# Tuning a minibinder against a bacterial acetyltransferase

The target is [ribosomal protein bS18]-alanine N-acetyltransferase from Eubacteriales, or possibly one domain of it.

Target sequence: MALSDAEKVAELERLCFSLPWSKRLVEESVSSPFDTGFVLEQGGEILAYGILSIVAGEGEIQRIAVLPEQRRRGLASKVMEAMKDYAIEQKAESILLEVRQSNEAARNLYKAWGFCEEGIRKGYYSDPKEDAILMGLRGL

Starting binder, 92 residues: MKFKNRYEFLKYLRKLKKKLKEELRKAPKSEQEKIFKEKLAEAIKAAYDYHSEVAKNASEEDKELPEKFLKDLKGIASYFYKGYGYPAEVRN

Co-folded model of the target and the binder:
Amino acid sequence: MALSDAEKVAELERLCFSLPWSKRLVEESVSSPFDTGFVLEQGGEILAYGILSIVAGEGEIQRIAVLPEQRRRGLASKVMEAMKDYAIEQKAESILLEVRQSNEAARNLYKAWGFCEEGIRKGYYSDPKEDAILMGLRGL
Amino acid sequence: MKFKNRYEFLKYLRKLKKKLKEELRKAPKSEQEKIFKEKLAEAIKAAYDYHSEVAKNASEEDKELPEKFLKDLKGIASYFYKGYGYPAEVRN
């Protein structure tokens, strides 16, 4: 992901999230020493993206988003695979994420990737208000 | 605070981020901004302490030190703010 991707990523954010990241916040991630951005691009269009933070060997997935009309085509798994490969290259010990409790498809997908459900954050999400499931991939 | 090396500084930031997330989970919304600002201030102070020690041991010709410090401050702000203002979320 480069600074030149930020406007298209911010547009994808507005399509995917009730509290979208701004272009500026995306640019701050690209410039951050702690973050790495990943894009799936086809024909100049960004179909999916993700943001991974790594601090002291602990990865945190900040974002994964897929264009709504491109969902259920395995694009999130491709972004996740790139993130996991990068985390391994950086010798991270773990990767953590949060997911909406109702998102059973994502929860099952991440379990198949070896993530374990580790807790609940009540009321973490808005629009609609919803609990988060905390998931971790340990022992990388 | 004195840090043995950069890795120990980063471990402290990770610990503060974990404490922030735990305290926000337990706190009423009216207290959350105060908690965030306190943890962010602790992280900024840690960065200052770390970079002050690095500067004491650096040669006078190391022109990258101010830029490295500023880069860390920006990264800390982003790292902590995303954990508070924009909850982590995945959509697949």

The binder's first and third helices rest on a hydrophobic patch formed by target F34, V55 and A56, while its lysines reach the acidic target residues E58, E60 and E98. Its tail pairs, backbone to backbone, with the target strand carrying Q62 and I64.

All structures and binding changes here are computational predictions, not laboratory observations. Each variant makes two mutations in the current lead, the best design so far, so neither mutation's effect is isolated. Residues belong to the binder unless marked as the target's.

## Y to H at position 7, Y to F at position 79

Y7 rests on target A56, and Y79 on target F34 and V55. Can other rings stand in?

Result: The variant is predicted to bind much worse. F79 keeps both contacts, but H7 only grazes target A56. The smaller ring at 7 or the missing hydroxyl at 79 may be responsible.

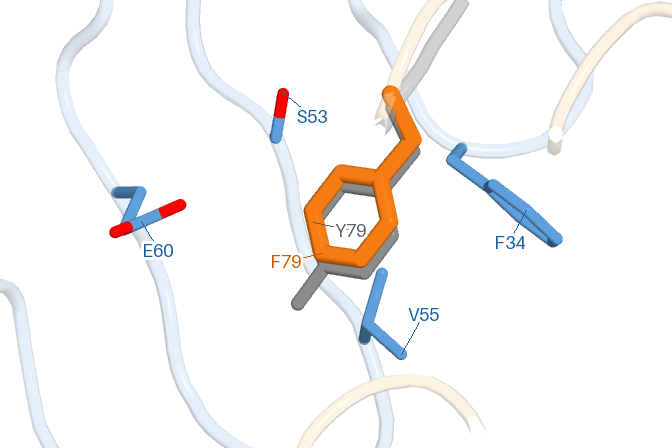
Y to F at position 79, with the old side chain gray, the new one orange, and target residues including F34 and V55 blue. Here and below, any dashes link polar atoms that lie close in one sampled model; the text goes by what most predictions agree on, which may be fewer bonds.

## R to L at position 14, R to Y at position 91

R14 hydrogen-bonds to the backbone of target A56, and R91 to that of target C16. What if both lose their charge?

Result: The pair is predicted to be very harmful. The binder cannot be placed reliably, so contacts offer no explanation.

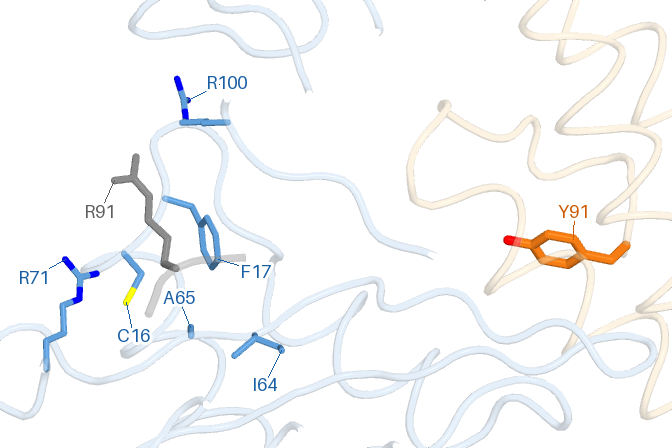
R to Y at position 91, overlaid on the lead's pose near target C16 and F17.

## D to Q at position 72, N to D at position 92

D72 brushes target P33 and F34, while N92 hydrogen-bonds to target N103 and touches target A106. Does an acid suit the tail's tip?

Result: These mutations are predicted to impair binding. D92 trades both partners for target A76, and its charge may sit poorly in these largely nonpolar surroundings.

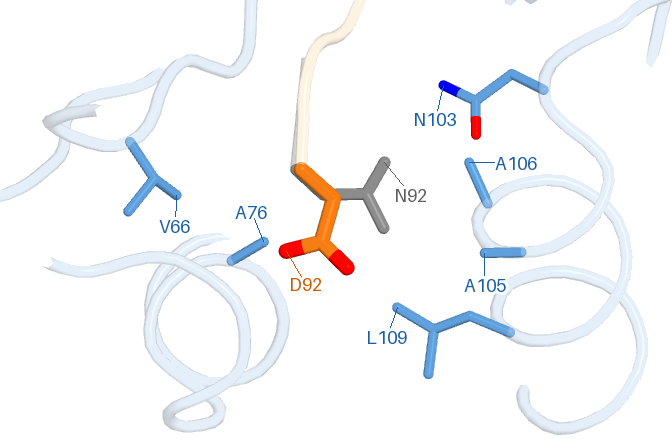
N to D at position 92, among target A76, N103 and A106.

## Y to Q at position 7, K to H at position 21

Y7 touches target A56. K21 forms salt bridges with target E60 and E98, close to the positive target R121. How do neutral polar replacements fare?

Result: Binding is predicted to be worse. H21 hydrogen-bonds to target R121, which probably fails to offset the lost bridges and Q7's lack of a steady partner.

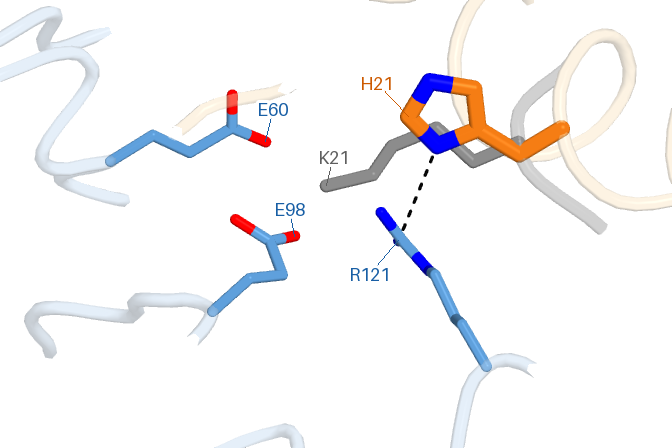
K to H at position 21, beside target E60, E98 and R121.

## D to S at position 72, G to T at position 75

D72 and G75 both skim target P33 and F34. Do small hydroxyl side chains fit here?

Result: The change is predicted to impair binding severely, and no dependable binding geometry emerges. Position 75 may lack room for a side chain.

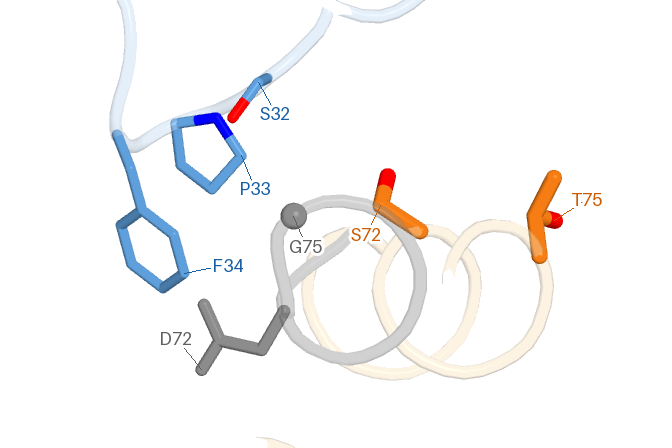
G to T at position 75 and D to S at position 72, overlaid on the lead's pose near target P33 and F34.

## D to N at position 72, I to V at position 76

D72 lies at the edge of target P33 and F34, and I76 leans on the latter. What do close substitutes do?

Result: They are predicted to be harmless, with no real gain, so the current lead stays. V76 still reaches target F34, which may be enough.

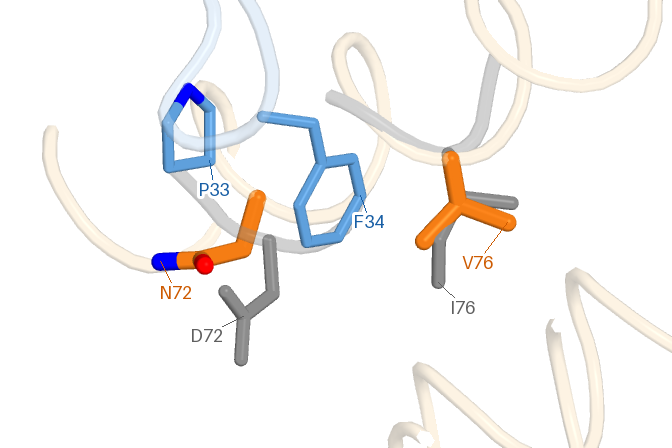
I to V at position 76 and D to N at position 72, beside target P33 and F34.

## Y to L at position 86, E to D at position 89

Y86 nestles against target L19, W21 and L25. E89 pairs with the target strand and forms a salt bridge with target R100. Will smaller side chains serve?

Result: This variant is predicted to bind far worse, and its placement is uncertain. The ring's breadth or glutamate's reach may matter.

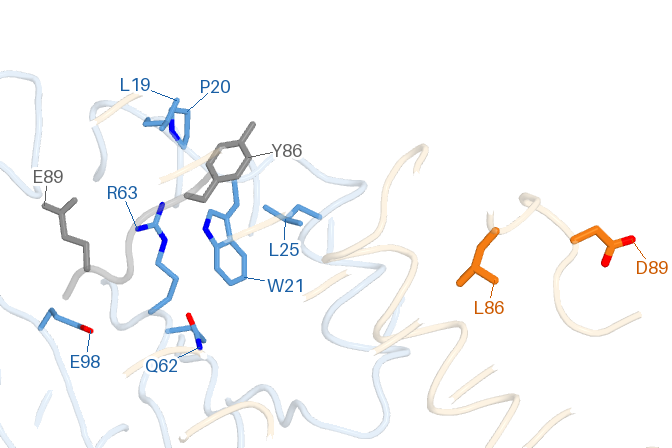
E to D at position 89 and Y to L at position 86, overlaid on the lead's pose near target W21, L25 and R63.

## L to F at position 10, A to E at position 88

L10 covers target F34, V55 and A56, and A88 sits against target Q62. Can both grow?

Result: The mutations are predicted to be harmful. F10 loses target A56, E88 approaches target E60 and E98, and E89 loses its backbone bond to target Q62. Repulsion between acids plausibly contributes.

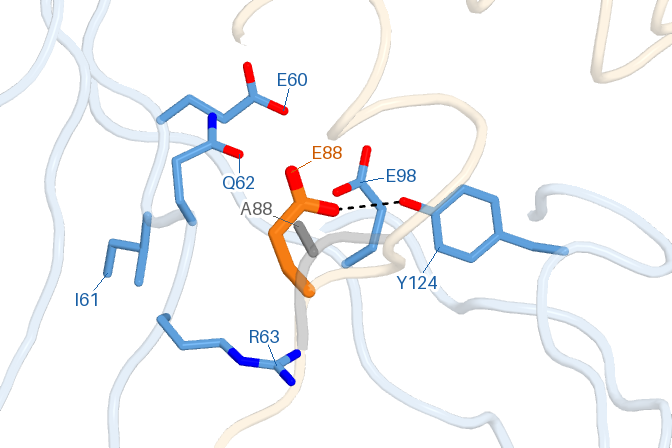
A to E at position 88, among target E60, Q62 and E98.

## K to Y at position 18, V to W at position 90

K18 pairs with target E58, while V90 tucks against target I64, V99 and Y110. What do aromatic rings bring?

Result: They are predicted to impair binding greatly, leaving no trustworthy model of the complex. Tryptophan may overfill valine's space, and tyrosine cannot form lysine's salt bridge.

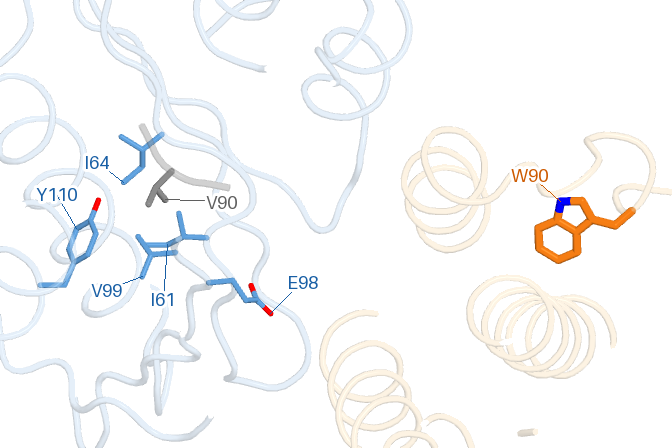
V to W at position 90, overlaid on the lead's pose near target I64, V99 and Y110.

## A to S at position 88, N to V at position 92

A88 contacts target Q62, and N92 meets target N103 and A106. What if the first turns polar and the second nonpolar?

Result: Much worse binding is predicted. With the binder's position unresolved, the cause is unclear.

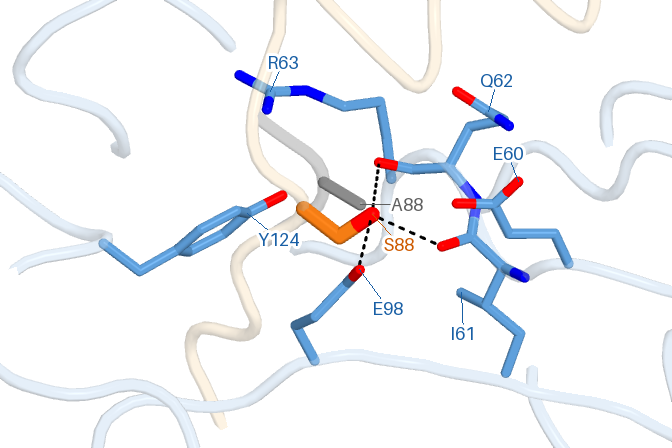
A to S at position 88, near target Q62, E98 and Y124.

## L to E at position 10, N to I at position 92

L10 lies on the target's hydrophobic patch, and N92 hydrogen-bonds to target N103. Can they trade polarity?

Result: The pair is predicted to improve binding, and this variant becomes the current lead. I92 settles among target I64, V66, A76, A106 and L109. E10 keeps the patch contacts and adds a hydrogen bond to the backbone of target A56. Both the filled pocket and the new bond may help.

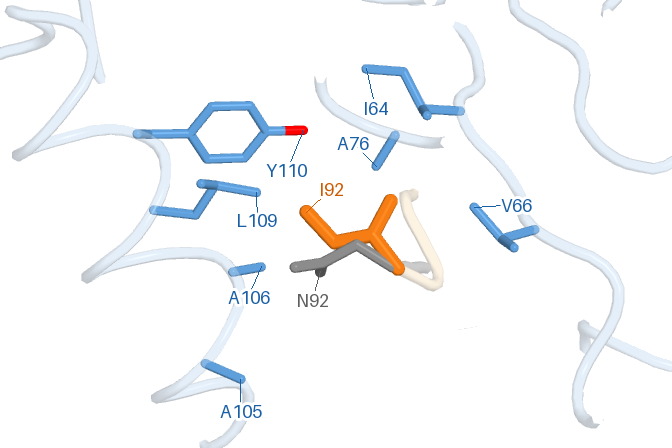
N to I at position 92, among target I64, V66, A76 and L109.

## Y to H at position 79, I to K at position 92

Y79 now rests on target V55, and I92 occupies the pocket by target V66. Do more polar residues suit these spots?

Result: The swap is predicted to be highly harmful, with no reliable placement. Burying lysine's charge is a plausible cost.

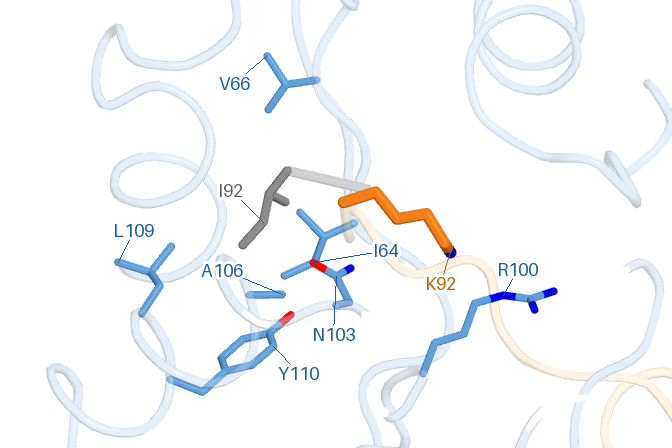
I to K at position 92, overlaid on the lead's pose near target I64, V66 and L109.

## K to G at position 11, E to Y at position 89

K11 hardly reaches target A56, whereas E89 engages target F17, Q62, R100 and Y125. How do glycine and tyrosine compare?

Result: The variant is predicted to bind far worse. Y89 still touches target F17 and Y125, but loses the salt bridge to target R100 and backbone pairing with target Q62. Those losses probably hurt, and glycine may also loosen the first helix.

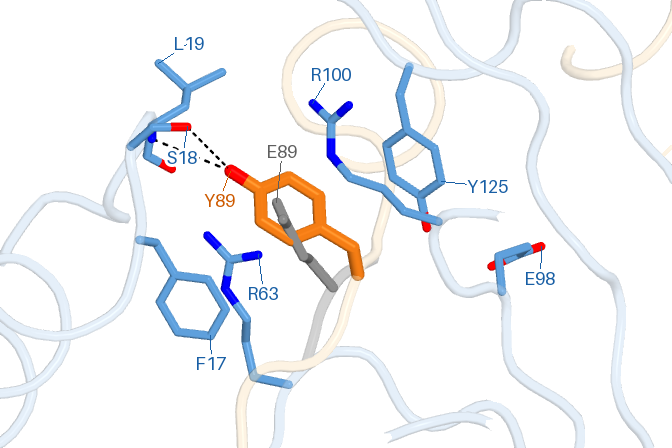
E to Y at position 89, beside target F17, R100 and Y125.

## Y to V at position 7, S to A at position 78

Y7 leans on target A56, and S78 grazes target E28. Are small nonpolar residues enough?

Result: These mutations are predicted to impair binding. V7 and A78 scarcely touch the target, and Y81 loses target L25. Reduced packing may explain the drop.

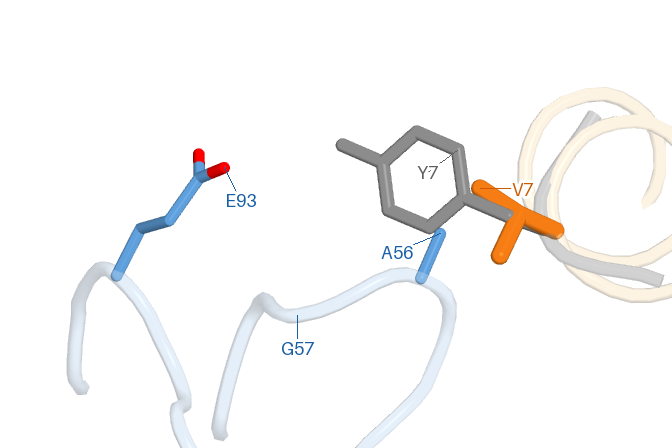
Y to V at position 7, near target A56 and G57.

## D to M at position 72, S to K at position 78

D72 skims target P33 and F34, and S78 lies near the acidic target E28. What happens with longer side chains?

Result: Binding is predicted to be much worse, despite the possible charge pairing. The modelled complex is too uncertain to show why.

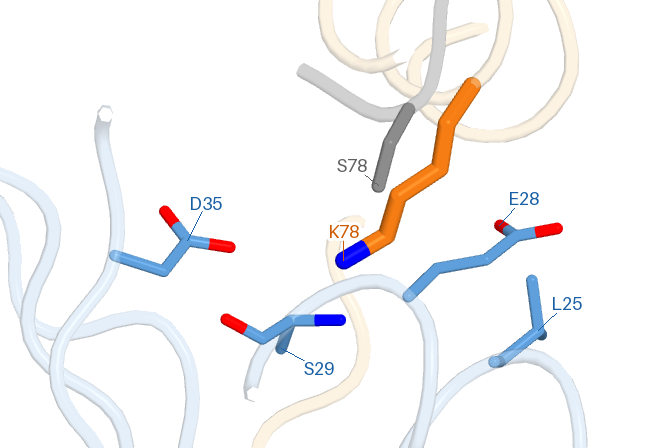
S to K at position 78, overlaid on the lead's pose near target E28 and D35.

## R to E at position 14, G to L at position 75

R14 contacts target A56 and E58, while G75 brushes target S32, P33 and F34. How do reversed charge and added bulk play out?

Result: Together they are predicted to be very harmful, and the binder finds no convincing position. E14 may repel target E58, and L75 may crowd the target loop.

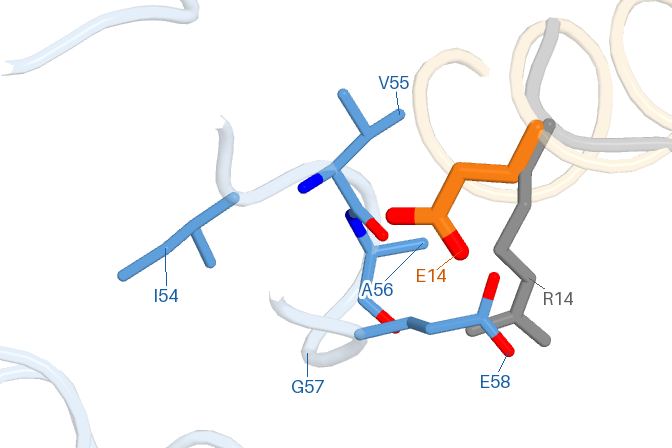
R to E at position 14, overlaid on the lead's pose near target A56 and E58.

## R to K at position 6, A to M at position 88

R6 just reaches target P33 and F34, and A88 abuts target Q62. Do lysine and a flexible methionine fit?

Result: The change is predicted to impair binding sharply. K6 has no steady partner. M88 adds target I61 and E98, but E89 loses its backbone bond to target Q62, suggesting that bulk disturbs strand pairing.

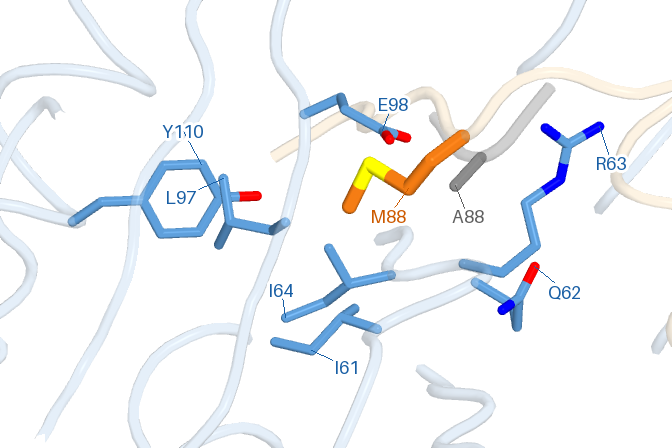
A to M at position 88, among target I61, Q62 and E98.

## S to T at position 78, R to Q at position 91

S78 grazes target E28. R91 lies against target C16 and F17, near the positive target R100. What do an extra methyl and a neutral amide do?

Result: They are predicted to be helpful, and both join the current lead. T78 packs against target E28, while Q91 preserves the packing and the backbone bonds to target I64 and V66. Closer contact and reduced repulsion may each contribute.

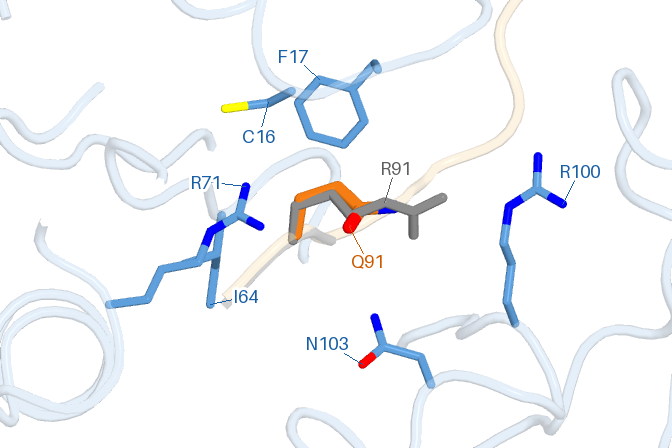
R to Q at position 91, beside target C16, F17 and R100.

## R to L at position 14, E to D at position 22

R14 hydrogen-bonds to target A56 and forms a salt bridge with target E58, while E22 hardly meets target R121. Can both be shortened?

Result: This variant is predicted to bind better and becomes the current lead. L14 gives up both bonds but still touches target E58. D22 gains a salt bridge with target R121, which may outweigh those losses.

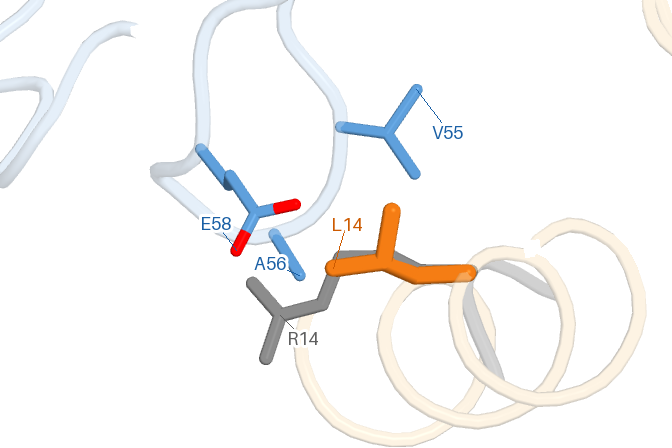
R to L at position 14, near target V55, A56 and E58.

## The final design

The best design carries E10, L14, D22, T78, Q91 and I92. It is predicted to bind far better than the start, with a confidently modelled interface.

Final sequence: MKFKNRYEFEKYLLKLKKKLKDELRKAPKSEQEKIFKEKLAEAIKAAYDYHSEVAKNASEEDKELPEKFLKDLKGIATYFYKGYGYPAEVQI

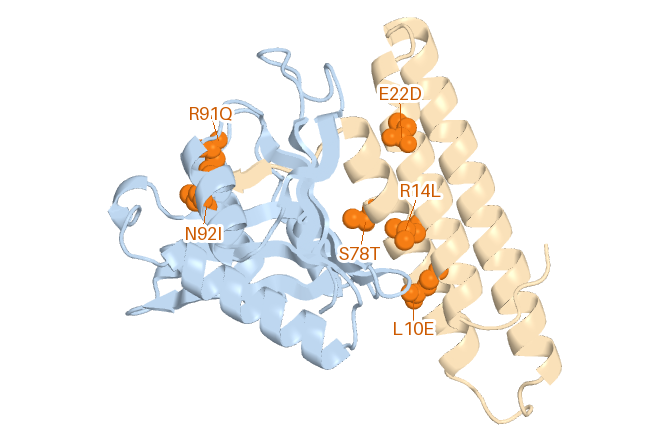
The final complex, with the target pale blue, the binder pale orange and the mutated side chains as orange spheres.

## What this target wants from a binder

The predictions favor a tail that pairs with the target strand: small A88, acidic E89 reaching target R100, compact V90, neutral Q91, and I92 filling a hydrophobic pocket. Nonpolar character at 92 is no guarantee, since valine fares poorly alongside S88.

Elsewhere, they favor keeping tyrosines at 7, 79 and 86, isoleucine or valine at 76 against target F34, and threonine at 78. Charges are complementary: K17, K18, K21 and K82 face target acids, and D22 faces target R121.

Although paired mutations leave individual blame uncertain, the predictions argue against enlarging positions 75, 88 or 90, replacing E89, or putting a charged side chain at 92.